# Minibinder mutations against a winged helix-turn-helix regulator

The target is a winged helix-turn-helix transcriptional regulator from the Burkholderia cepacia complex.

Target sequence: MKKQRLLPVSPHPIVRAERLIGDRWSLSILYDIFLGIRRFCLLQKDLGIASNILSNRLQQLVEGGLLQPAAPTCGATHAEYVLTRRGAALQPVIVALGRWAEENPPVQPE

Starting binder: MRERERERERRERILETNKRVLLEQAERNKEDYRRQGLSEEEVERLYQQFLRDIDWFAEQGLKRIEREEERERQ

A model of the two together, with the target as the first chain:
């Protein structure tokens, strides 16, 4: 009937963040949005993600207040997505992860 | 060939527009830091870090365009 159920707000800030952006795709989607890649088809191409999965994740980011749709009404079948102010405040987090990854390359098998 | 050049130019314009949005956020951040009581020295340091982060994103966007152009040449 209802969604699985709404989880109570965690008192732990890191858990609150995890619930918004801790899945496999959300940070990669947000990264592309920060780069100005806003159209569904471009996100899909860049991420290599199935269209139903991308649609679901974008909806969850919208419901989480990080993105908002900017859908053209005429002739377009796919929405564009832009950052909210709340979403834009994630810039330092995304950059810190990216810089960390640049400085800490993956462990390579020998 | 000419279509690829127009697409690159569109991607570059999108990056510039997005950079402008983030620069506006950087200015709003300074107001927030002052309201928190940070010294002007601390405000300037955090502002400059935010600007470097914006430059990091611009660089990543350009690198991505270059990689896509290289793949399309093959």
């Amino acid at each position: 009937m209802k969604k699985q159920r709404l989880l109570p707000v965690s008192p732990h800030p890191i858990v609150r963040a995890e619930r918004l952006i801790g899945d496999r795709w959300s940070l990669s989607i947000l990264y592309d949005i920060f780069l100005g890649i806003r159209r569904f088809c471009l996100l899909q191409k860049d991420l290599g993600i199935a269209s139903n999965i991308l649609s679901n994740r974008l909806q969850q980011l919208v419901e989480g207040g990080l993105l908002q749709p900017a859908a053209p009404t005429c002739g377009a079948t796919h929405a564009e997505y832009v950052l909210t102010r709340r979403g834009a405040a994630l810039q330092p987090v995304i950059v810190a992860l990216g810089r960390w990854a640049e400085e800490n390359p993956p462990v390579q098998p020998e | 060939m000419r279509e690829r050049e127009r697409e690159r130019e569109r991607r570059e314009r999108i990056l510039e527009t997005n950079k402008r949005v983030l620069l506006e956020q950087a200015e709003r951040n300074k107001e927030d830091y002052r309201r928190q009581g940070l010294s002007e020295e601390e405000v300037e340091r955090l502002y400059q870090q935010f600007l470097r982060d914006i430059d990091w994103f611009a660089e990543q966007g350009l690198k991505r365009i270059e990689r896509e152009e290289e793949r399309e040449r093959q």

Every structure and binding effect here is computed, not measured.

## Step 1

Binder tryptophan 56 to asparagine alters helix 2. The starting design docks too uncertainly to assign contacts. The variant looks like a worse predicted binder than the baseline. Its placement is also uncertain, so contacts cannot explain the drop.

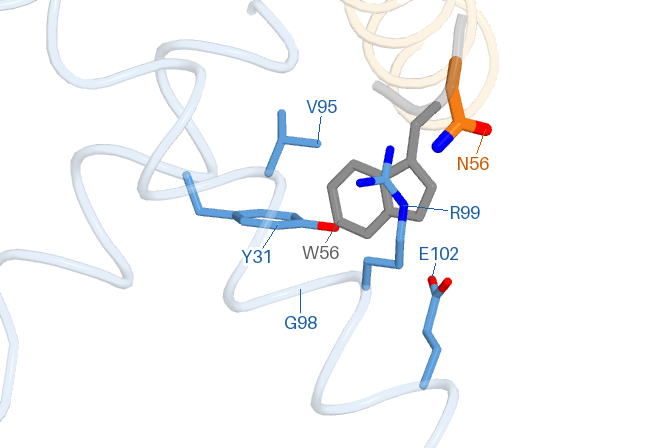
Tryptophan 56 (old, gray) to asparagine (new, orange), with target Tyr31, Val95 and Arg99 in blue. In every panel, a dashed line is a polar contact in that particular model; a bond that most other predictions lack is treated as absent in the text.

## Step 2

Binder arginine 52 to asparagine changes another helix 2 residue without known partners. The mutation is predicted to leave binding as is. The binder still has no reliable placement.

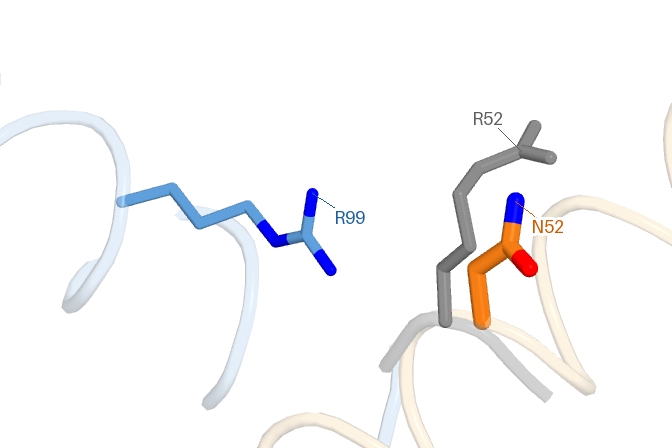
Arginine 52 to asparagine, with target Arg99.

## Step 3

Valine 21 to leucine and phenylalanine 57 to leucine alter binder helices 1 and 2, where contacts remain undefined. Set against the baseline, the variant is a stronger predicted binder and replaces it.

A defined interface appears: Leu21 rests on target Leu83, and Leu57 on target Phe34, Gln91 and Val95. Leucine probably suits these largely nonpolar surfaces, though neither mutation can be credited alone.

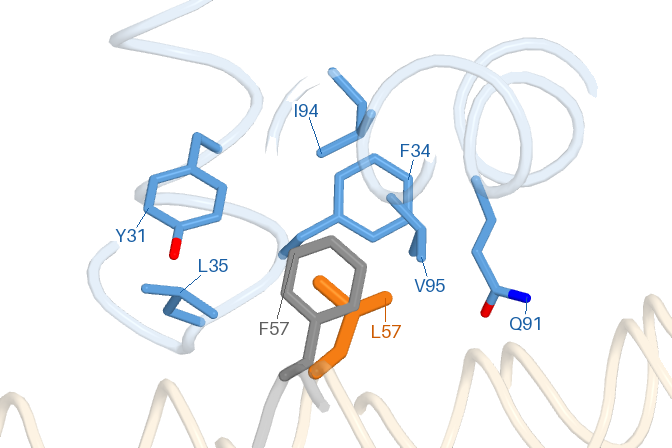
Phenylalanine 57 to leucine, with target Phe34, Gln91 and Val95.

## Step 4

This step pairs tryptophan 56 to methionine with arginine 64 to phenylalanine. Trp56 lies against target Tyr31, Val95, Gly98, Arg99 and Glu102, hydrogen bonding to the last. Arg64, also in helix 2, forms salt bridges with target Asp32 and Asp46.

Our model suggests that the pair hinders recognition of the target. Docking becomes uncertain again, perhaps from losing the broad ring, the positive charge, or both.

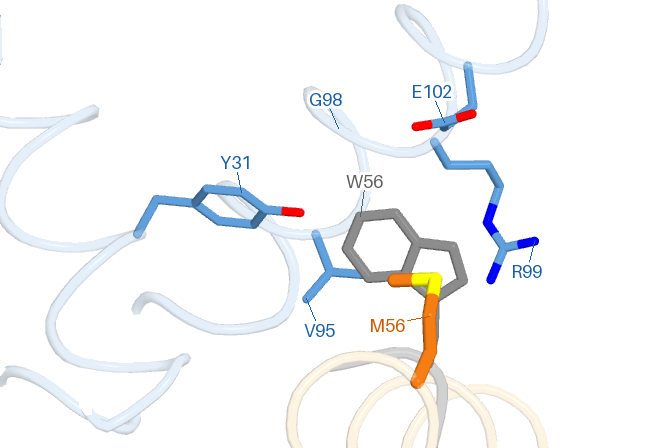
Tryptophan 56 to methionine, with target Tyr31, Val95 and Glu102.

## Step 5

Leucine 57 to alanine comes with glutamine 60 to leucine, both in helix 2. Leu57 contacts target Phe34, Gln91 and Val95, while Gln60 meets target Leu35.

The variant looks like a far worse predicted binder than the baseline. It loses its defined placement. Alanine may leave a hydrophobic gap, but Leu60 could also contribute.

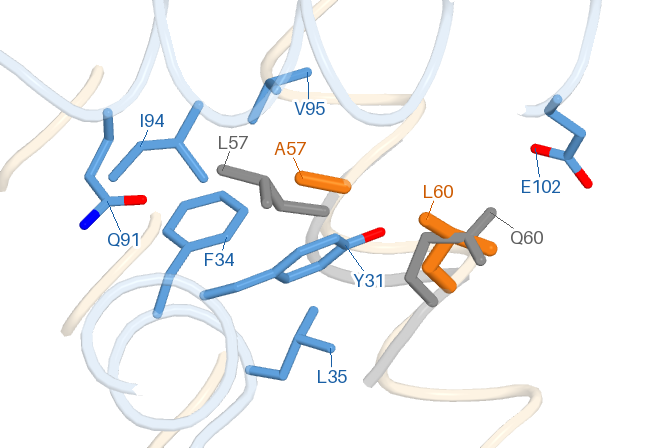
Leucine 57 to alanine and glutamine 60 to leucine, with target Phe34, Leu35 and Val95.

## Step 6

Glutamate 7 to glutamine accompanies arginine 52 to aspartate. Glu7, in helix 1, forms a salt bridge with target Arg39, and Arg52 grazes target Arg99.

The predicted effect is to leave binding about as it is. Gln7 has no lasting partner, and Asp52 still grazes target Arg99, suggesting that neither original charge matters much.

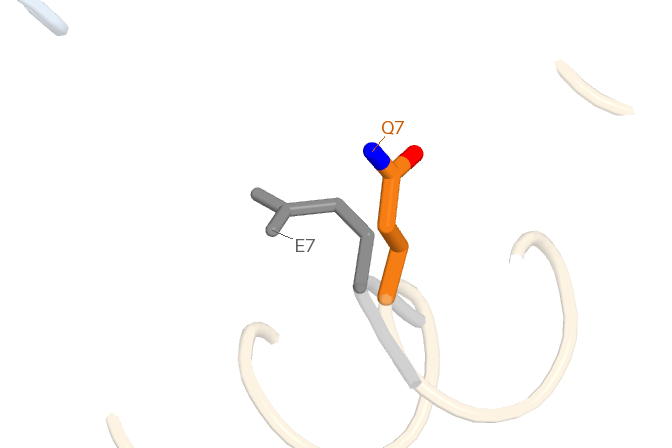
Glutamate 7 to glutamine, with the old binder overlaid on the new pose and no target residue near enough to draw.

## Step 7

Glutamine 25 to leucine changes a helix 1 residue lying against target Ala88 and Ala89. Set against the baseline, the variant is a stronger binder in the model and is carried forward. Leu25 keeps the same partners, whose methyl groups probably favor a hydrocarbon over a polar amide.

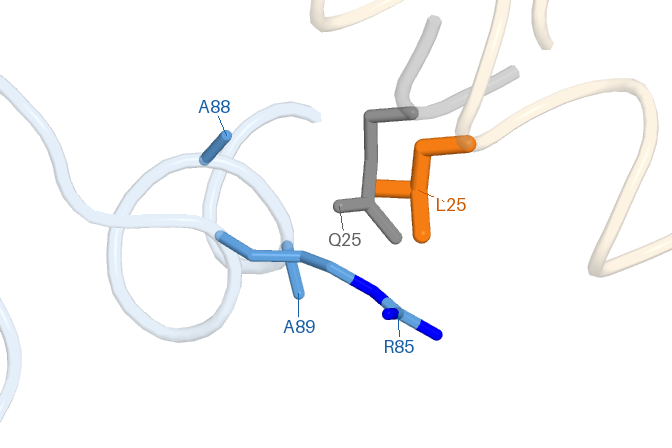
Glutamine 25 to leucine, with target Arg85, Ala88 and Ala89.

## Step 8

Glutamate 68 to arginine reverses a charge late in helix 2, where Glu68 brushes target Ile37. Our model suggests that this hinders recognition. Arg68 sits near target Lys45, so repulsion between positive charges is a likely cause.

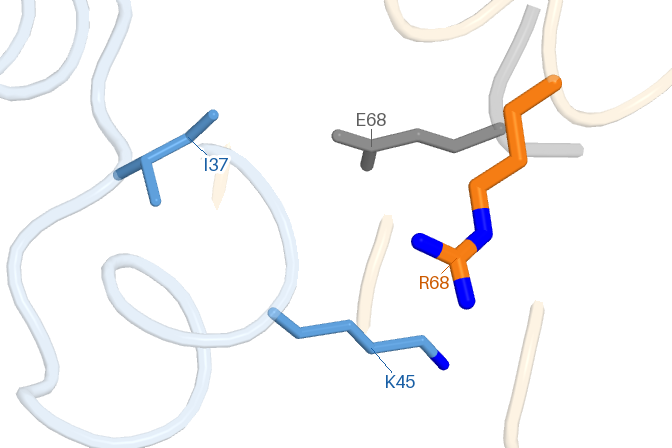
Glutamate 68 to arginine, with target Ile37 and Lys45.

## Step 9

Arginine 28 to aspartate alters a helix 1 residue pressed against the similarly charged target Arg85. The variant looks like a better predicted binder and becomes the baseline.

Asp28 forms a salt bridge with target Arg85, plausibly turning repulsion into attraction. The bridge from binder Glu7 to target Arg39 also reappears.

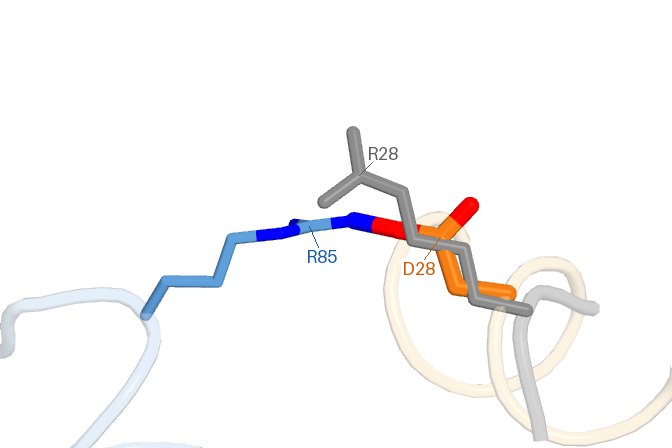
Arginine 28 to aspartate, with target Arg85.

## Step 10

Arginine 11 to glutamine changes a helix 1 residue that skims target Leu35, Gly36 and Ile37. The mutation is predicted to weaken binding. Gln11 makes no persistent contact. Arginine's reach may help, although such light contacts explain little.

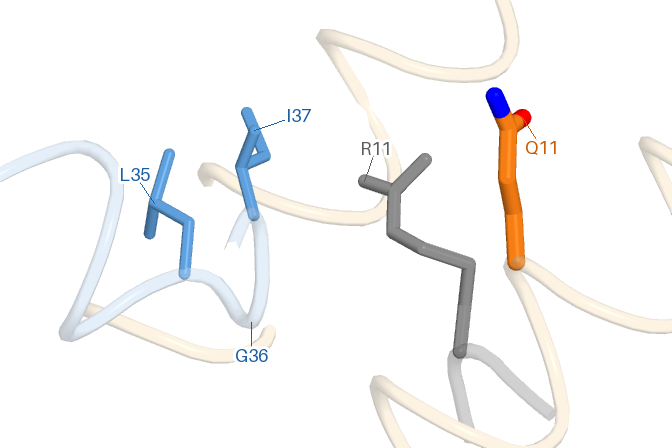
Arginine 11 to glutamine, with target Leu35, Gly36 and Ile37.

## Step 11

Isoleucine 14 to glycine is paired with arginine 64 to lysine. Ile14, in helix 1, sits against target loop residues Gly36 and Arg38. Arg64 contacts target Ile37 and bridges to target Asp32 and Asp46.

Set against the baseline, the variant is a far stronger predicted binder, and both mutations stay. Gly14 only brushes the loop, while Lys64 retains target Ile37 and Asp46. Binder Leu15 and Glu7 gain packing against target Gly36 and Leu42, respectively, and binder Glu68 nears the like-charged target Asp46. Less bulk may let the helices settle closer, but the mutations are not tested separately.

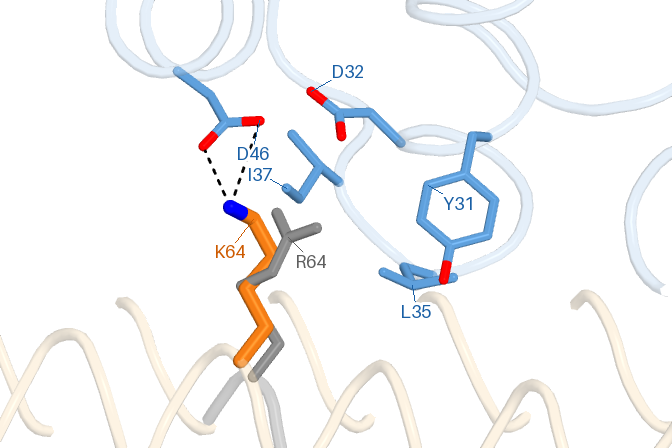
Arginine 64 to lysine, with target Asp32, Ile37 and Asp46.

## Step 12

Phenylalanine 50 to tyrosine comes with glycine 61 to valine, both in helix 2. Phe50 rests on target Gln91 and Pro92, with a backbone hydrogen bond to the former. Gly61 grazes target Leu35.

The variant looks like a far worse predicted binder than the baseline. Tyr50 preserves the old contacts, while Val61 presses on target Leu35. Binder Glu7 loses its salt bridge and Leu15 its packing, although helix 2 gains contacts with target Tyr31 and Glu102. Valine may wedge helix 1 away, but its effect is not isolated.

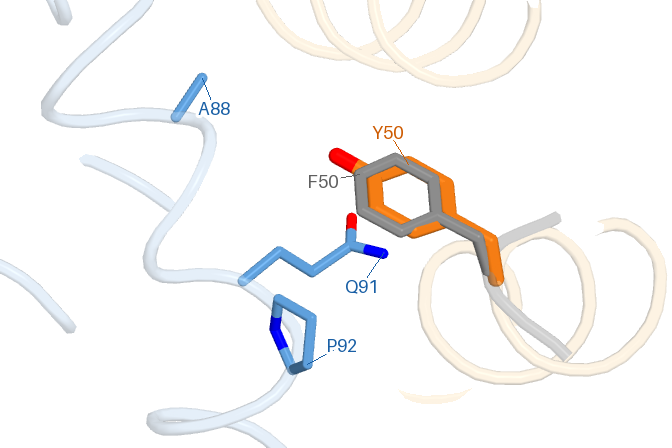
Phenylalanine 50 to tyrosine, with target Gln91 and Pro92.

## Step 13

Phenylalanine 50 to tryptophan enlarges the ring facing target Gln91 and Pro92. This is expected to leave binding essentially unchanged. Trp50 keeps the packing and backbone hydrogen bond, suggesting room for a larger ring but no reward for it.

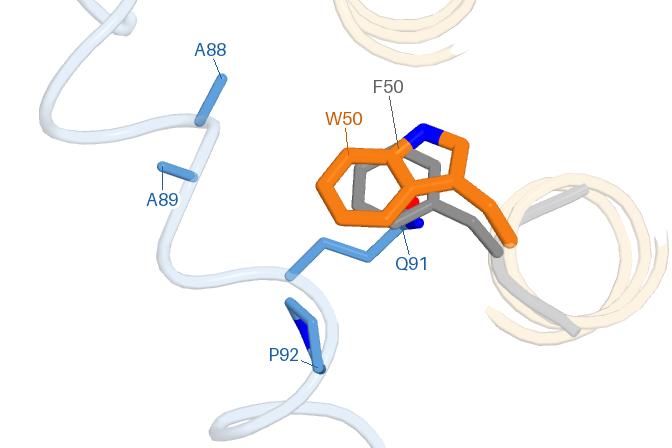
Phenylalanine 50 to tryptophan, with target Gln91 and Pro92.

## Step 14

Glutamate 7 to arginine joins arginine 11 to glutamine. Glu7 bridges to target Arg39 and touches target Leu42, while Arg11 now rests on target Ile37.

Set against the baseline, the variant is a roughly equivalent predicted binder. Arg7 approaches the positive target Lys45, and binder Leu15 loses target Gly36. Gln11 contacts target Gly36 and Ile37 and hydrogen bonds to the backbone of target Leu35. These contacts, absent in step 10, may offset the losses.

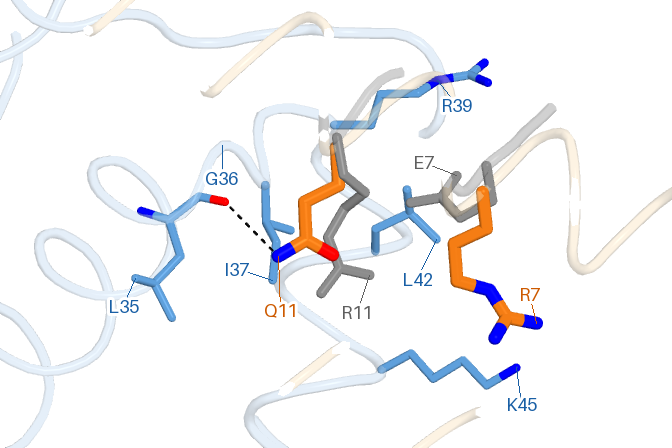
Glutamate 7 to arginine and arginine 11 to glutamine, with target Leu35, Ile37, Arg39 and Lys45.

## Step 15

Leucine 15 to glutamine changes a helix 1 residue covering target Leu35 and Gly36. Our model suggests that recognition is essentially unaffected. Gln15 still meets target Leu35 and hydrogen bonds to its backbone, perhaps compensating for reduced packing and the loss of binder Glu7's salt bridge.

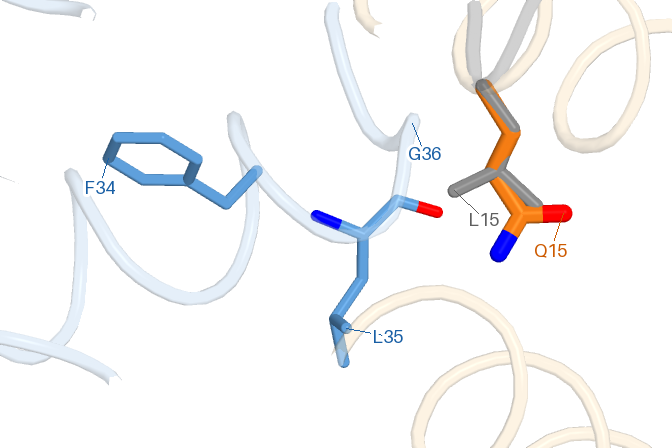
Leucine 15 to glutamine, with target Leu35 and Gly36.

## Step 16

Glutamate 7 to arginine now accompanies aspartate 53 to glycine. Glu7 engages target Arg39 and Leu42. Asp53, in helix 2, lies against target Gln91 and Val95 and bridges to target Arg99.

The variant looks like neither a better nor a worse predicted binder. Arg7 finds no steady partner, Gly53 keeps only faint contacts, and binder Leu15 loses target Gly36. Both salt bridges seem dispensable, perhaps because water competes for those charges.

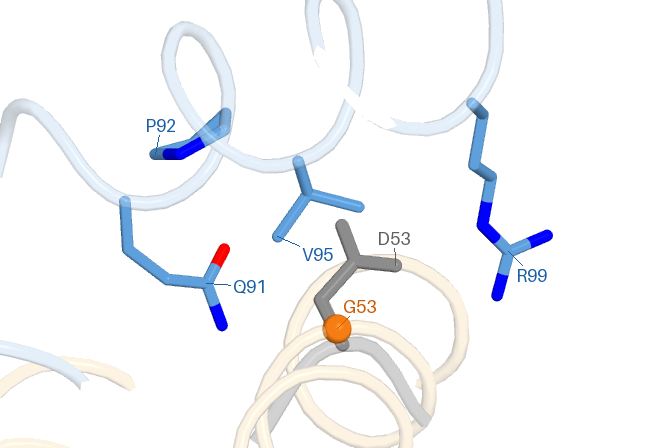
Aspartate 53 to glycine, with target Gln91, Val95 and Arg99.

## Step 17

Leucine 21 to lysine is paired with glutamine 60 to tryptophan. Leu21 sits on target Leu83 and Ala88, and Gln60 on target Leu35.

The pair is predicted to weaken binding greatly. Lys21 trades its packing for a hydrogen bond to the backbone of target Leu83. Trp60 shifts onto target Glu102 and hydrogen bonds to it, as does binder Trp56. Binder Glu7 loses its bridge, and Leu15 loses target Gly36. The new polar bonds probably cannot repay the lost packing, though either mutation could be responsible.

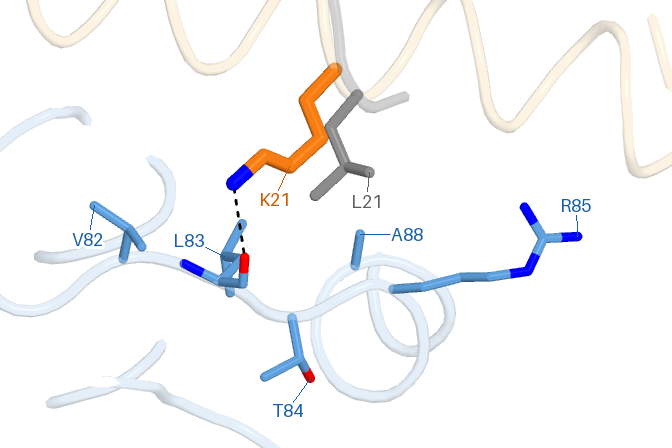
Leucine 21 to lysine, with target Leu83 and Ala88.

## Step 18

Glutamate 24 to threonine alters a helix 1 residue just within reach of target Arg85. Set against the baseline, the variant is an equivalent predicted binder and is not kept. Thr24 touches that arginine just as lightly, suggesting a peripheral position.

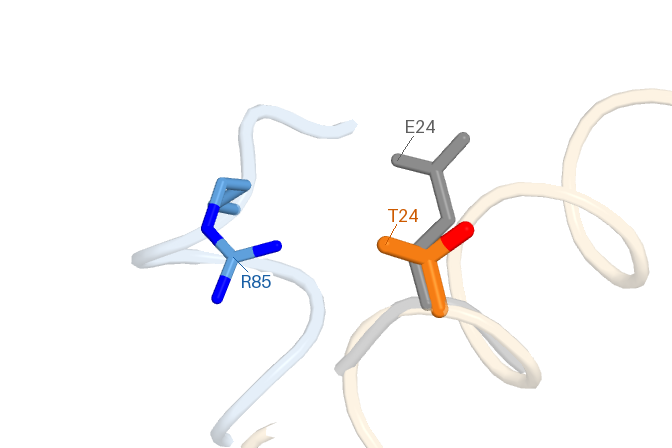
Glutamate 24 to threonine, with target Arg85.

## What the predictions favor

The best design comes from step 11 and is predicted to bind far better than the start, with a confidently modelled interface. It carries the new residues Gly14, Leu21, Leu25, Asp28, Leu57 and Lys64.

Final binder: MRERERERERRERGLETNKRLLLELAEDNKEDYRRQGLSEEEVERLYQQFLRDIDWLAEQGLKKIEREEERERQ

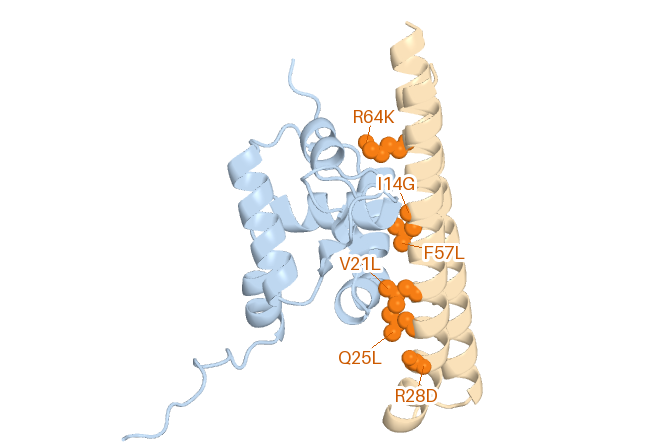
The final complex, with the target pale blue, the binder pale orange and the mutated side chains as orange spheres.

The predictions favor a hydrophobic center: binder Leu21 and Leu25 over target Leu83, Ala88 and Ala89, binder Leu57 against target Phe34 and Val95, and binder Trp56 beside target Tyr31. Around it, they favor aspartate at binder position 28 facing target Arg85, and lysine at 64 facing target Asp46, combined with glycine at 14 beside the target loop. Binder position 50 accepts phenylalanine or tryptophan, and positions 7, 15, 24, 52 and 53 tolerate the substitutions tried.

In the binder, the predictions disfavor replacing Trp56 or placing arginine at 28 or 68, near positive target residues. Evidence from paired mutations also cautions against shrinking Leu57, charging position 21, replacing Gln60 with a hydrophobic residue, enlarging Gly61 or removing the charge at 64.